Greasy side chains from a loop, a strand and neighboring helices lie among polar and charged groups at this site, so a binder has to cover the first without leaving the second buried and unpaired. The target is a RelE/StbE family mRNA interferase toxin from a type II toxin-antitoxin system of Levilactobacillus, and the binder is a nanobody. Every structure here is computed, and each effect reflects how a prediction model rates the interface, with nothing measured.

Target sequence: MTYGRIWIMRIKSSPLFSRQYKRLEKKHFPVKLIQPAVTAIVIQDKLALRRLHDHALHNNWAGFRELHPAGKLDNWIMIYNIIEDDGLVLTLVQTGDHKNVLGI

Starting nanobody: EVQLAESGGGLVEPGGSLRLSCAASGRTSDILFMGWGRQAPGKQRELVATIQSDGTTHYVDSVKGRFTISRDNAKNTVYLQMNSLKPEDTAVYYCNALYPLGPLDSEFSWGQGTQVTVSS

Here is the predicted structure of the unmutated complex.
């Protein structure tokens, strides 16, 4: 599901995302790559999102999306959703090792 | 805080051109990117064009080839050159800027809008 013409008004991080971000930073992950990924979502840059392997999640995660900030099919993912709360809000939900975040 | 002031809207015939300007003031050094959206009556605000700090531009398909976004780095001002205007381009055009609220949080600041009307 794309948000094509509708503009995102706010970007927020969950408390869990913030803790996971700090943990990745302490482990020397290139956490700076999260900002370009967020930008790609906001401006709806389809080519960039394809390079980040952006896709919808299913089942218990229906309505959420994931991408890989490093642009590789590695274990580092970022999970987000877009909800309506007085405009569209992009929420950064979780980030980290695919198995630890999704339990898969 | 960032304040945005749009100008350059007006009435123009189909096929005509307009140039919109948006001057950013305040704490402009933190701006992540700037852009333009538009809203026609009864519709939701839609993306038109963006320009990132590194100069990378992005356009919605309906304006590609007709609109050009550019920036004067010295003035923190972005421009939208609109050529080959069509009646369906009629809308209020809003400038925006994305800036951080915290380490991982950001919000768009929006201007008050400038009306563009394309009519014969």
């Amino acid at each position: 599901m794309t948000y094509g013409r509708i503009w995102i008004m706010r970007i927020k991080s969950s408390p869990l995302f913030s803790r996971q971000y700090k943990r990745l930073e302490k482990k020397h992950f290139p956490v700076k790559l999260i900002q370009p990924a967020v930008t790609a979502i906001v401006i709806q840059d389809k080519l960039a999102l394809r390079r980040l392997h952006d896709h919808a999640l299913h089942n218990n995660w229906a309505g959420f999306r994931e991408l890989h900030p490093a642009g590789k099919l590695d274990n580092w993912i970022m999970i987000y959703n877009i909800i309506e709360d007085d405009g569209l809000v992009l929420t950064l939900v979780q980030t980290g090792d695919h198995k630890n975040v999704l339990g898969i | 805080e960032v304040q945005l002031a749009e100008s350059g809207g007006g009435l123009v015939e189909p096929g005509g051109s307009l140039r919109l300007s948006c001057a950013a003031s305040g704490r402009t050094s933190d701006i992540l990117f700037m852009g333009w959206g538009r809203q026609a009556p009864g519709k939701q605000r839609e993306l038109v064009a963006t320009i990132q700090s590194d100069g990378t531009t992005h356009y919605v398909d309906s304006v590609k080839g007709r609109f050009t976004i550019s920036r004067d780095n010295a003035k923190n001002t972005v421009y939208l050159q609109m050529n080959s205007l069509k009646p369906e381009d009629t809308a209020v055009y809003y400038c925006n800027a994305l800036y951080p609220l915290g380490p991982l949080d950001s919000e768009f600041s929006w201007g008050q809008g400038t009306q563009v009307t394309v009519s014969s």

Residues are numbered sequentially along each chain, without an antibody numbering scheme. At the start, the binder's CDR3 runs along the target from Trp7 to Ser13 and reaches Phe17 and Tyr21. CDR1 and CDR2 meet the helix bearing target Ile43, while framework residues cover target Arg5 to Met9. Each design adds one mutation to the baseline, the highest-ranking binder up to that point.

The first design changes serine 53 to asparagine in CDR2 and ranks higher. Neither side chain touches the target consistently, so the contacts do not explain the gain. Asn53 becomes part of the baseline.

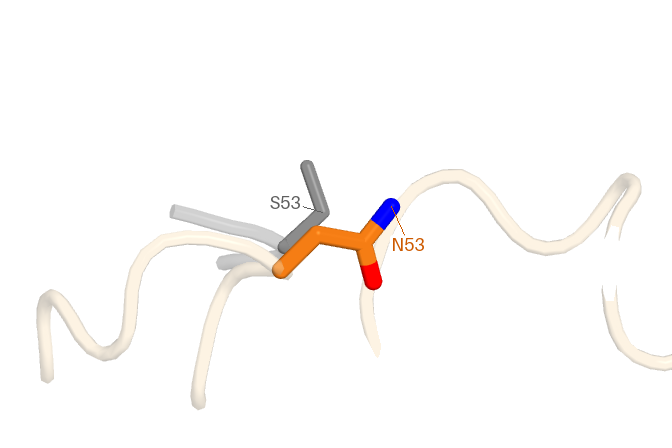
Serine 53 to asparagine, old side chain gray and new one orange, with no target residue (blue in the close-ups) near enough to draw. Only one of the repeated predictions is pictured each time, with dashes for its possible hydrogen bonds; the text counts only contacts that most of the models share.

Mutating aspartate 105 to tyrosine in CDR3 gives a design that ranks lower. The aspartate hydrogen-bonds to both the backbone and the side chain of target Ser13. With tyrosine the binder cannot be placed reliably, perhaps because the ring cannot reproduce that compact polar pairing.

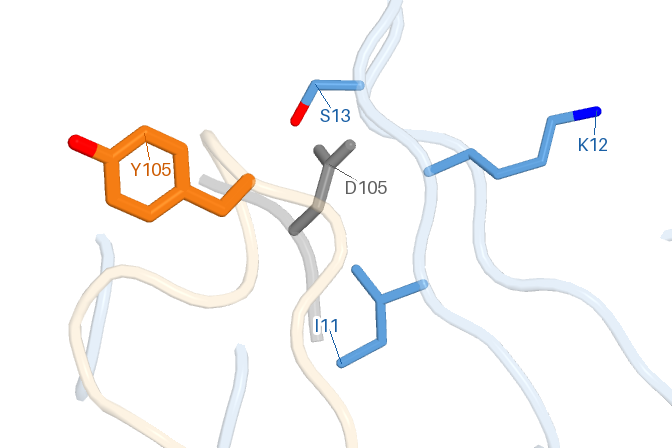
Aspartate 105 to tyrosine, with target Ile11, Lys12 and Ser13.

With threonine 50 to tryptophan in CDR2, the design ranks lower. Threonine only grazes target Ile43, and the tryptophan version finds no dependable binding position. A light contact need not mean there is room for an indole.

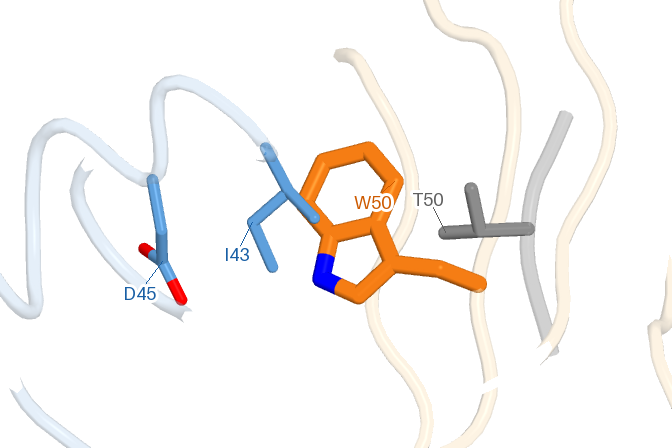
Threonine 50 to tryptophan, with target Ile43 and Asp45.

Aspartate 105 to glutamine ranks lower. The longer, neutral amide does not take over the bonds to target Ser13, and binder Ser106 loses its backbone bond to target Ile11. New contacts elsewhere, including binder Arg45 with target Trp7, apparently fail to compensate.

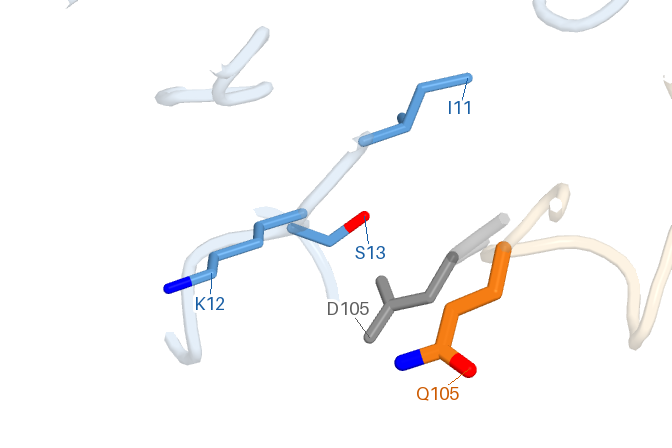
Aspartate 105 to glutamine, with target Ile11, Lys12 and Ser13.

Changing aspartate 105 to glycine also ranks lower. Glycine merely brushes target Ser13, and binder Leu104 comes away from target Phe17 and Tyr21. Since even removing the side chain hurts, crowding alone is unlikely to explain this position, and the aspartate may help hold the loop in place.

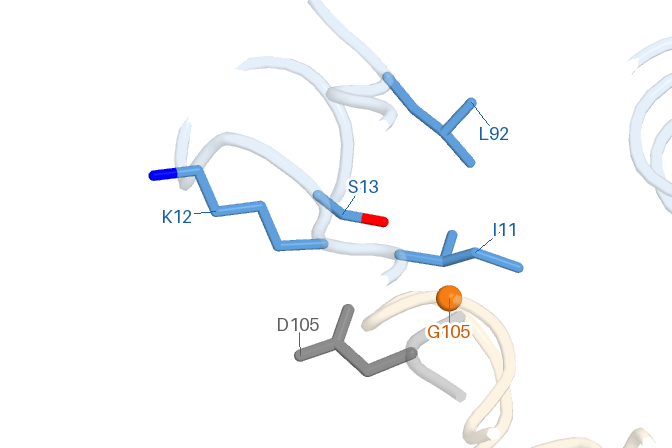
Aspartate 105 to glycine, with target Ile11, Lys12, Ser13 and Leu92.

Asparagine 96 to tyrosine, at the base of CDR3, leaves the ranking about level. Asparagine rests against target Trp7, whereas tyrosine finds no lasting partner, so that contact seems to matter little. The baseline keeps Asn96.

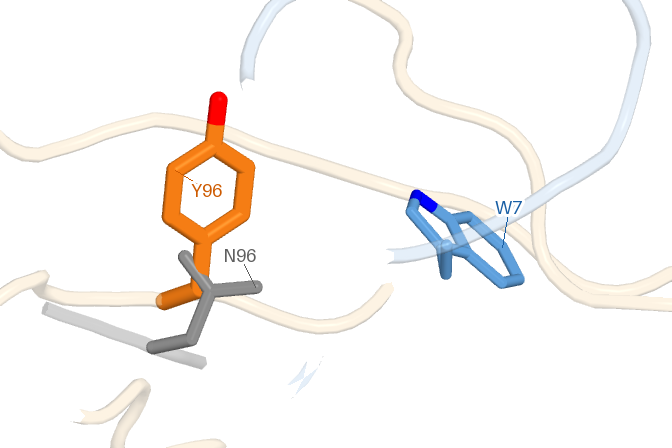
Asparagine 96 to tyrosine, with target Trp7.

A design with phenylalanine 108 to isoleucine in CDR3 ranks about the same. The ring touches target Trp7, Ile8, Met9 and Val42, and its backbone bonds to Met9. Isoleucine touches only Ile8 and Ile11, but binder Phe33 and Arg45 pick up target Trp7, which may offset the losses. Phe108 stays.

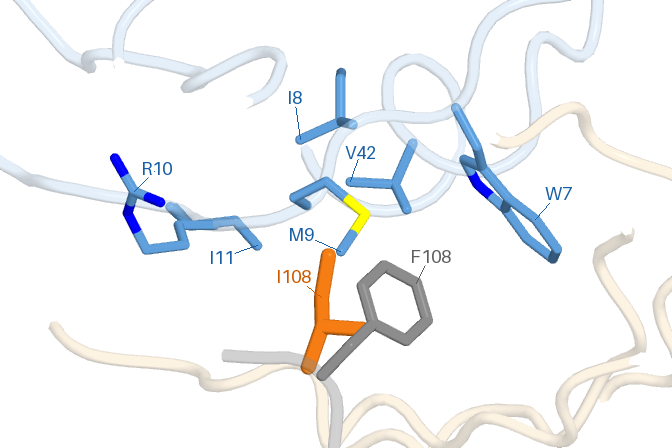
Phenylalanine 108 to isoleucine, with target Trp7 through Ile11 and Val42.

Aspartate 105 to serine ranks lower. A hydroxyl could in principle bond to target Ser13, but this short side chain makes no stable contact, and binder Leu104 slips off target Ser13 and Phe17. Polarity alone seems insufficient here.

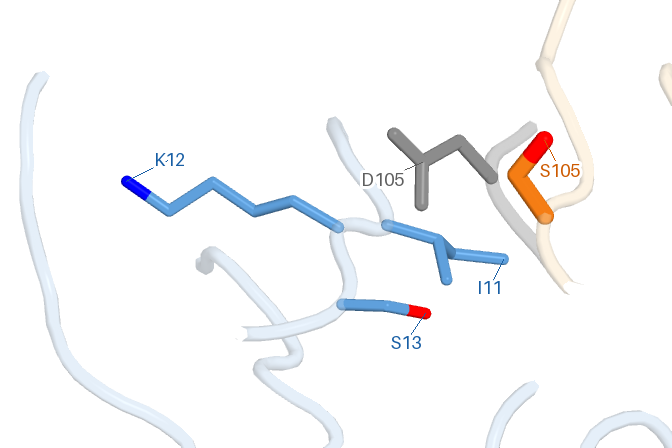
Aspartate 105 to serine, with target Ile11, Lys12 and Ser13.

In CDR2, histidine 58 to methionine yields a lower-ranking design. Both residues lie against target Ile43, so the contacts offer no clear cause. One possibility is that nearby target Asp45 prefers a polar neighbor.

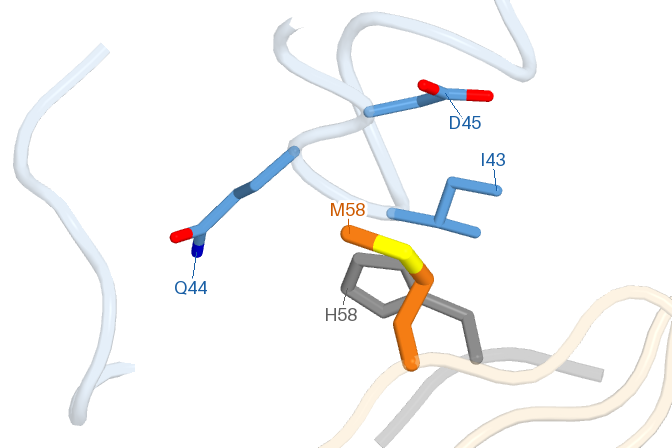
Histidine 58 to methionine, with target Ile43, Gln44 and Asp45.

The ranking hardly moves for leucine 104 to isoleucine in CDR3. The isomer gives up target Ser18 but still meets Ser13, Phe17 and Tyr21, suggesting that this aromatic patch accepts either aliphatic shape. Leu104 is retained.

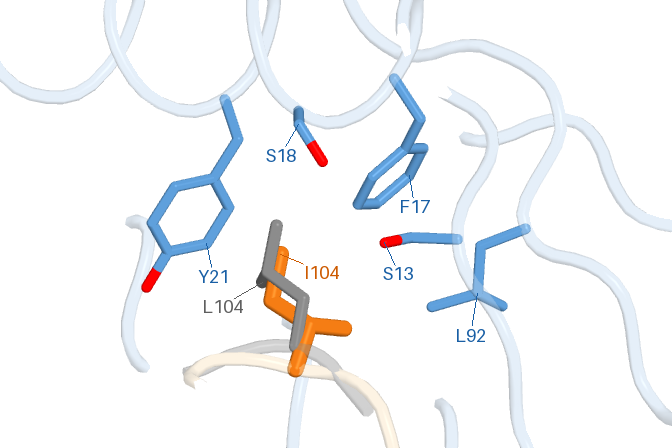
Leucine 104 to isoleucine, with target Ser13, Phe17, Ser18 and Tyr21.

Aspartate 105 to leucine ranks lower. Leucine is similar in size and branching, but its side chain cannot hydrogen-bond and only skims target Ile11, Lys12 and Ser13. Binder Ser106 also loses its backbone bond to target Ile11. The carboxylate therefore seems to matter more than the shape.

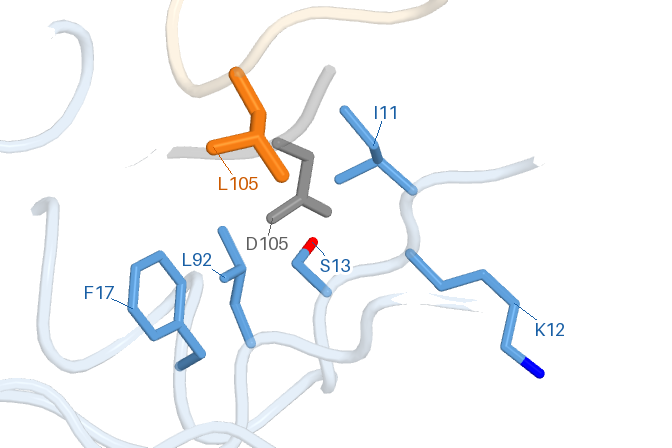
Aspartate 105 to leucine, the old binder laid onto the new pose, with target Ile11, Lys12, Ser13 and Phe17.

Phenylalanine 108 to leucine ranks roughly level with the baseline. The backbone bond to target Met9 survives, while the ring's nonpolar contacts disappear. Those contacts appear less important than their extent suggests, though the mutation brings no gain and is not kept.

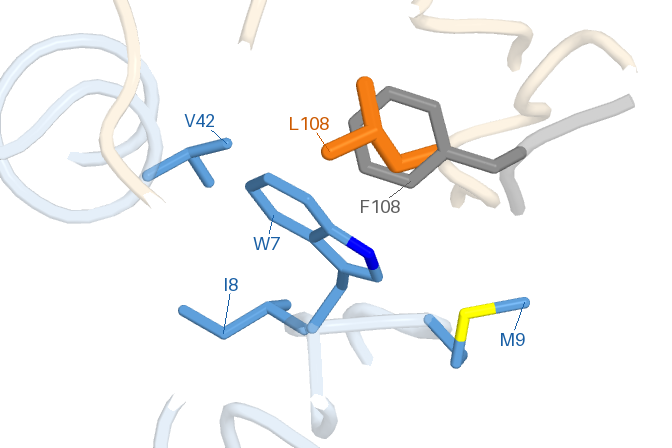
Phenylalanine 108 to leucine, with target Trp7, Ile8, Met9 and Val42.

With histidine 58 to isoleucine, the design ranks lower. Contact with target Ile43 persists, as it does with methionine. The two results suggest that a nonpolar side chain is a poor match so close to target Asp45.

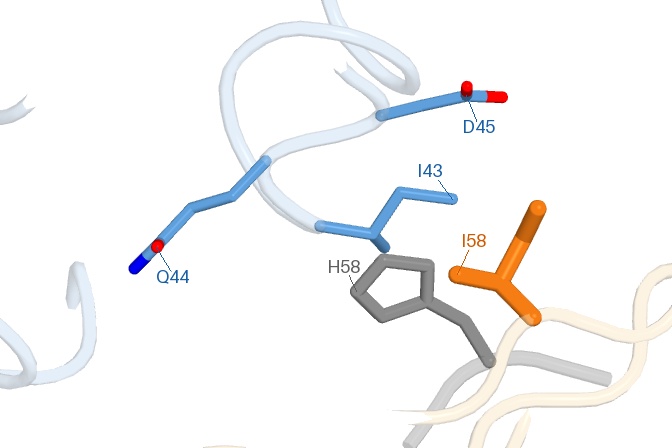
Histidine 58 to isoleucine, with target Ile43, Gln44 and Asp45.

Phenylalanine 108 to valine ranks lower. Like leucine, valine keeps only the backbone bond to target Met9, so its own contacts do not account for the difference. Binder Leu104 loses target Phe17, but that also happens with isoleucine 108. Valine may simply be too small.

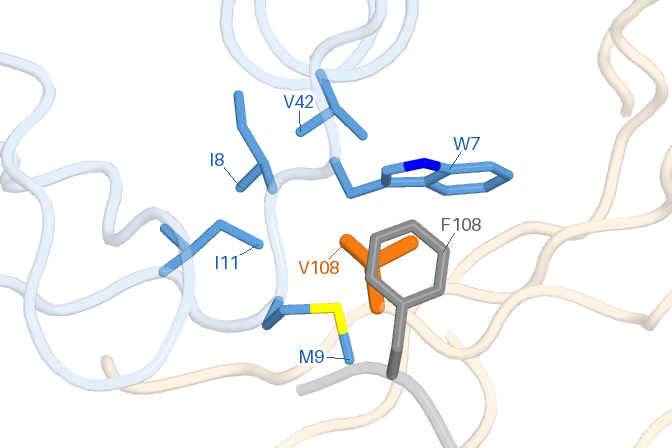
Phenylalanine 108 to valine, with target Trp7, Ile8, Met9, Ile11 and Val42.

The design carrying leucine 104 to aspartate ranks far lower. Leucine covers target Phe17 and Tyr21, and with aspartate the model no longer settles on a trustworthy complex. Burying a charge against those rings would cost its hydration and return little.

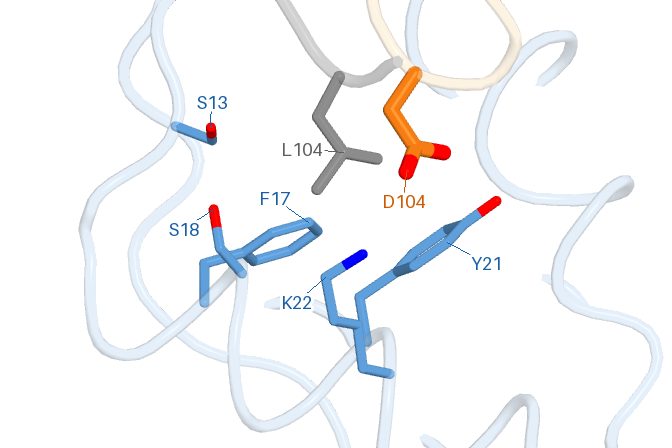
Leucine 104 to aspartate, laid onto the earlier design's pose, with target Ser13, Phe17, Ser18, Tyr21 and Lys22.

Serine 106 to tyrosine in CDR3 ranks higher. Serine offers a backbone bond to target Ile11, whereas the ring lies against Ile11 and reaches Gln35 and Val38 on the helix. Binder Phe33, Arg45 and Thr50 also gain target Trp7. The added nonpolar contact apparently outweighs losing both the serine's bond and those between binder Asp105 and target Ser13. Tyr106 joins the baseline.

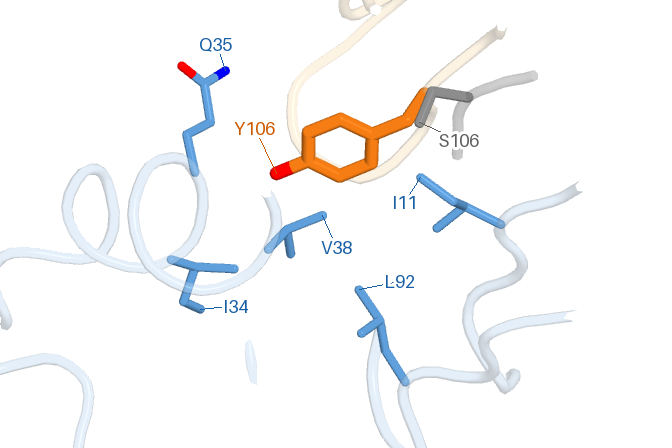
Serine 106 to tyrosine, with target Ile11, Ile34, Gln35 and Val38.

Mutating leucine 98 to phenylalanine in CDR3 produces a higher-ranking design. Leucine touches only target Ile11, while phenylalanine spans Ile11 and Val42, probably filling more of the space between strand and helix. Binder Phe108 lets go of target Ile8. Phe98 is carried forward.

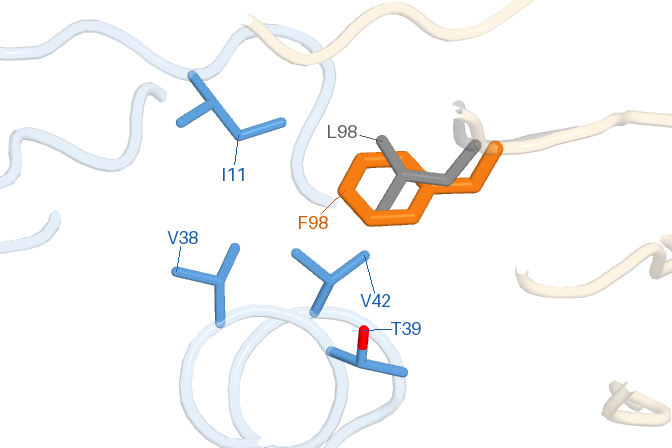
Leucine 98 to phenylalanine, with target Ile11, Val38, Thr39 and Val42.

Histidine 58 to lysine ranks about the same. In the current baseline, histidine touches target Ile43 and hydrogen-bonds to Asp45. Lysine gives up Ile43 but forms a salt bridge with Asp45, an even trade that fits a preference for a polar partner there. His58 remains.

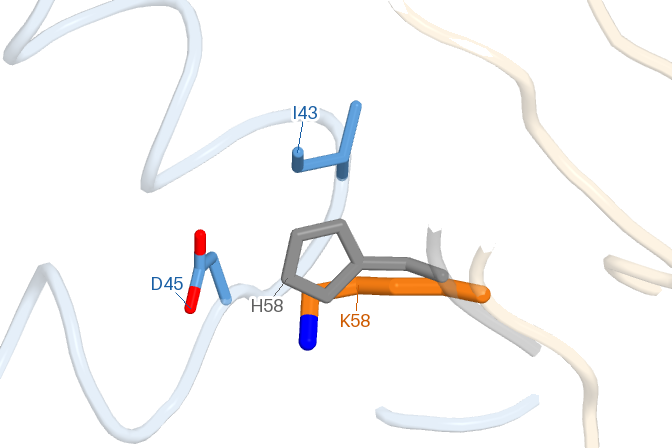
Histidine 58 to lysine, with target Ile43 and Asp45.

Phenylalanine 98 to tryptophan ranks far lower. The indole keeps target Ile11 and Val42 and adds Val38, but binder Tyr106 loses Ile11 and Val38. The larger ring seems to take space that the tyrosine needs, so an extra contact for one residue comes at its neighbor's expense.

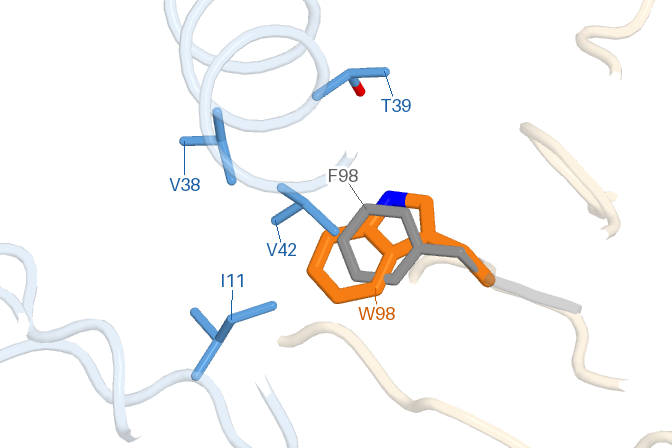
Phenylalanine 98 to tryptophan, with target Ile11, Val38, Thr39 and Val42.

The best design combines serine 53 to asparagine, serine 106 to tyrosine and leucine 98 to phenylalanine. It ranks far higher than the starting nanobody, and its predicted interface is moderately confident.

Final nanobody: EVQLAESGGGLVEPGGSLRLSCAASGRTSDILFMGWGRQAPGKQRELVATIQNDGTTHYVDSVKGRFTISRDNAKNTVYLQMNSLKPEDTAVYYCNAFYPLGPLDYEFSWGQGTQVTVSS

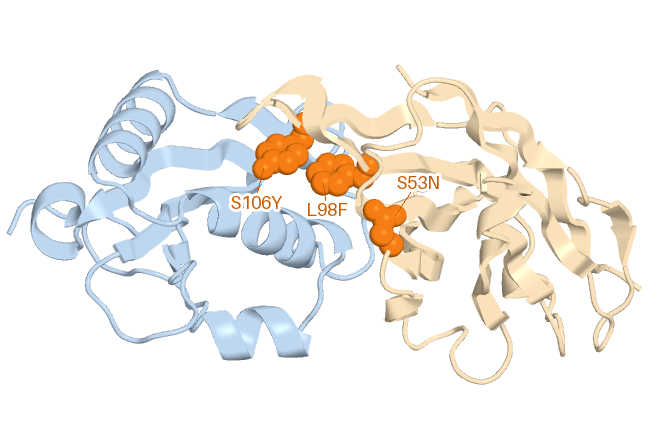
The final complex, target pale blue and binder pale orange, with side chains that differ from the start as orange spheres.

The predictions favor a binder whose CDR3 fills the nonpolar surface around target Ile11, Val38 and Val42 with phenylalanine at 98 and tyrosine at 106. Binder position 104 suits leucine or isoleucine against target Phe17 and Tyr21. Position 108 accepts phenylalanine, leucine or isoleucine, and binder Phe33, Leu47 and Trp110, none of them varied, help cover target Trp7. Near target Asp45, position 58 favors a hydrogen-bond donor such as histidine or lysine. Aspartate is preferred at 105 over every replacement tried, although those comparisons all precede Tyr106 and its bonds to target Ser13 are absent from the final model. Asn53 is favored for reasons the contacts do not reveal. The predictions argue against tryptophan at 50 or 98, aspartate at 104, valine at 108, and methionine or isoleucine at 58.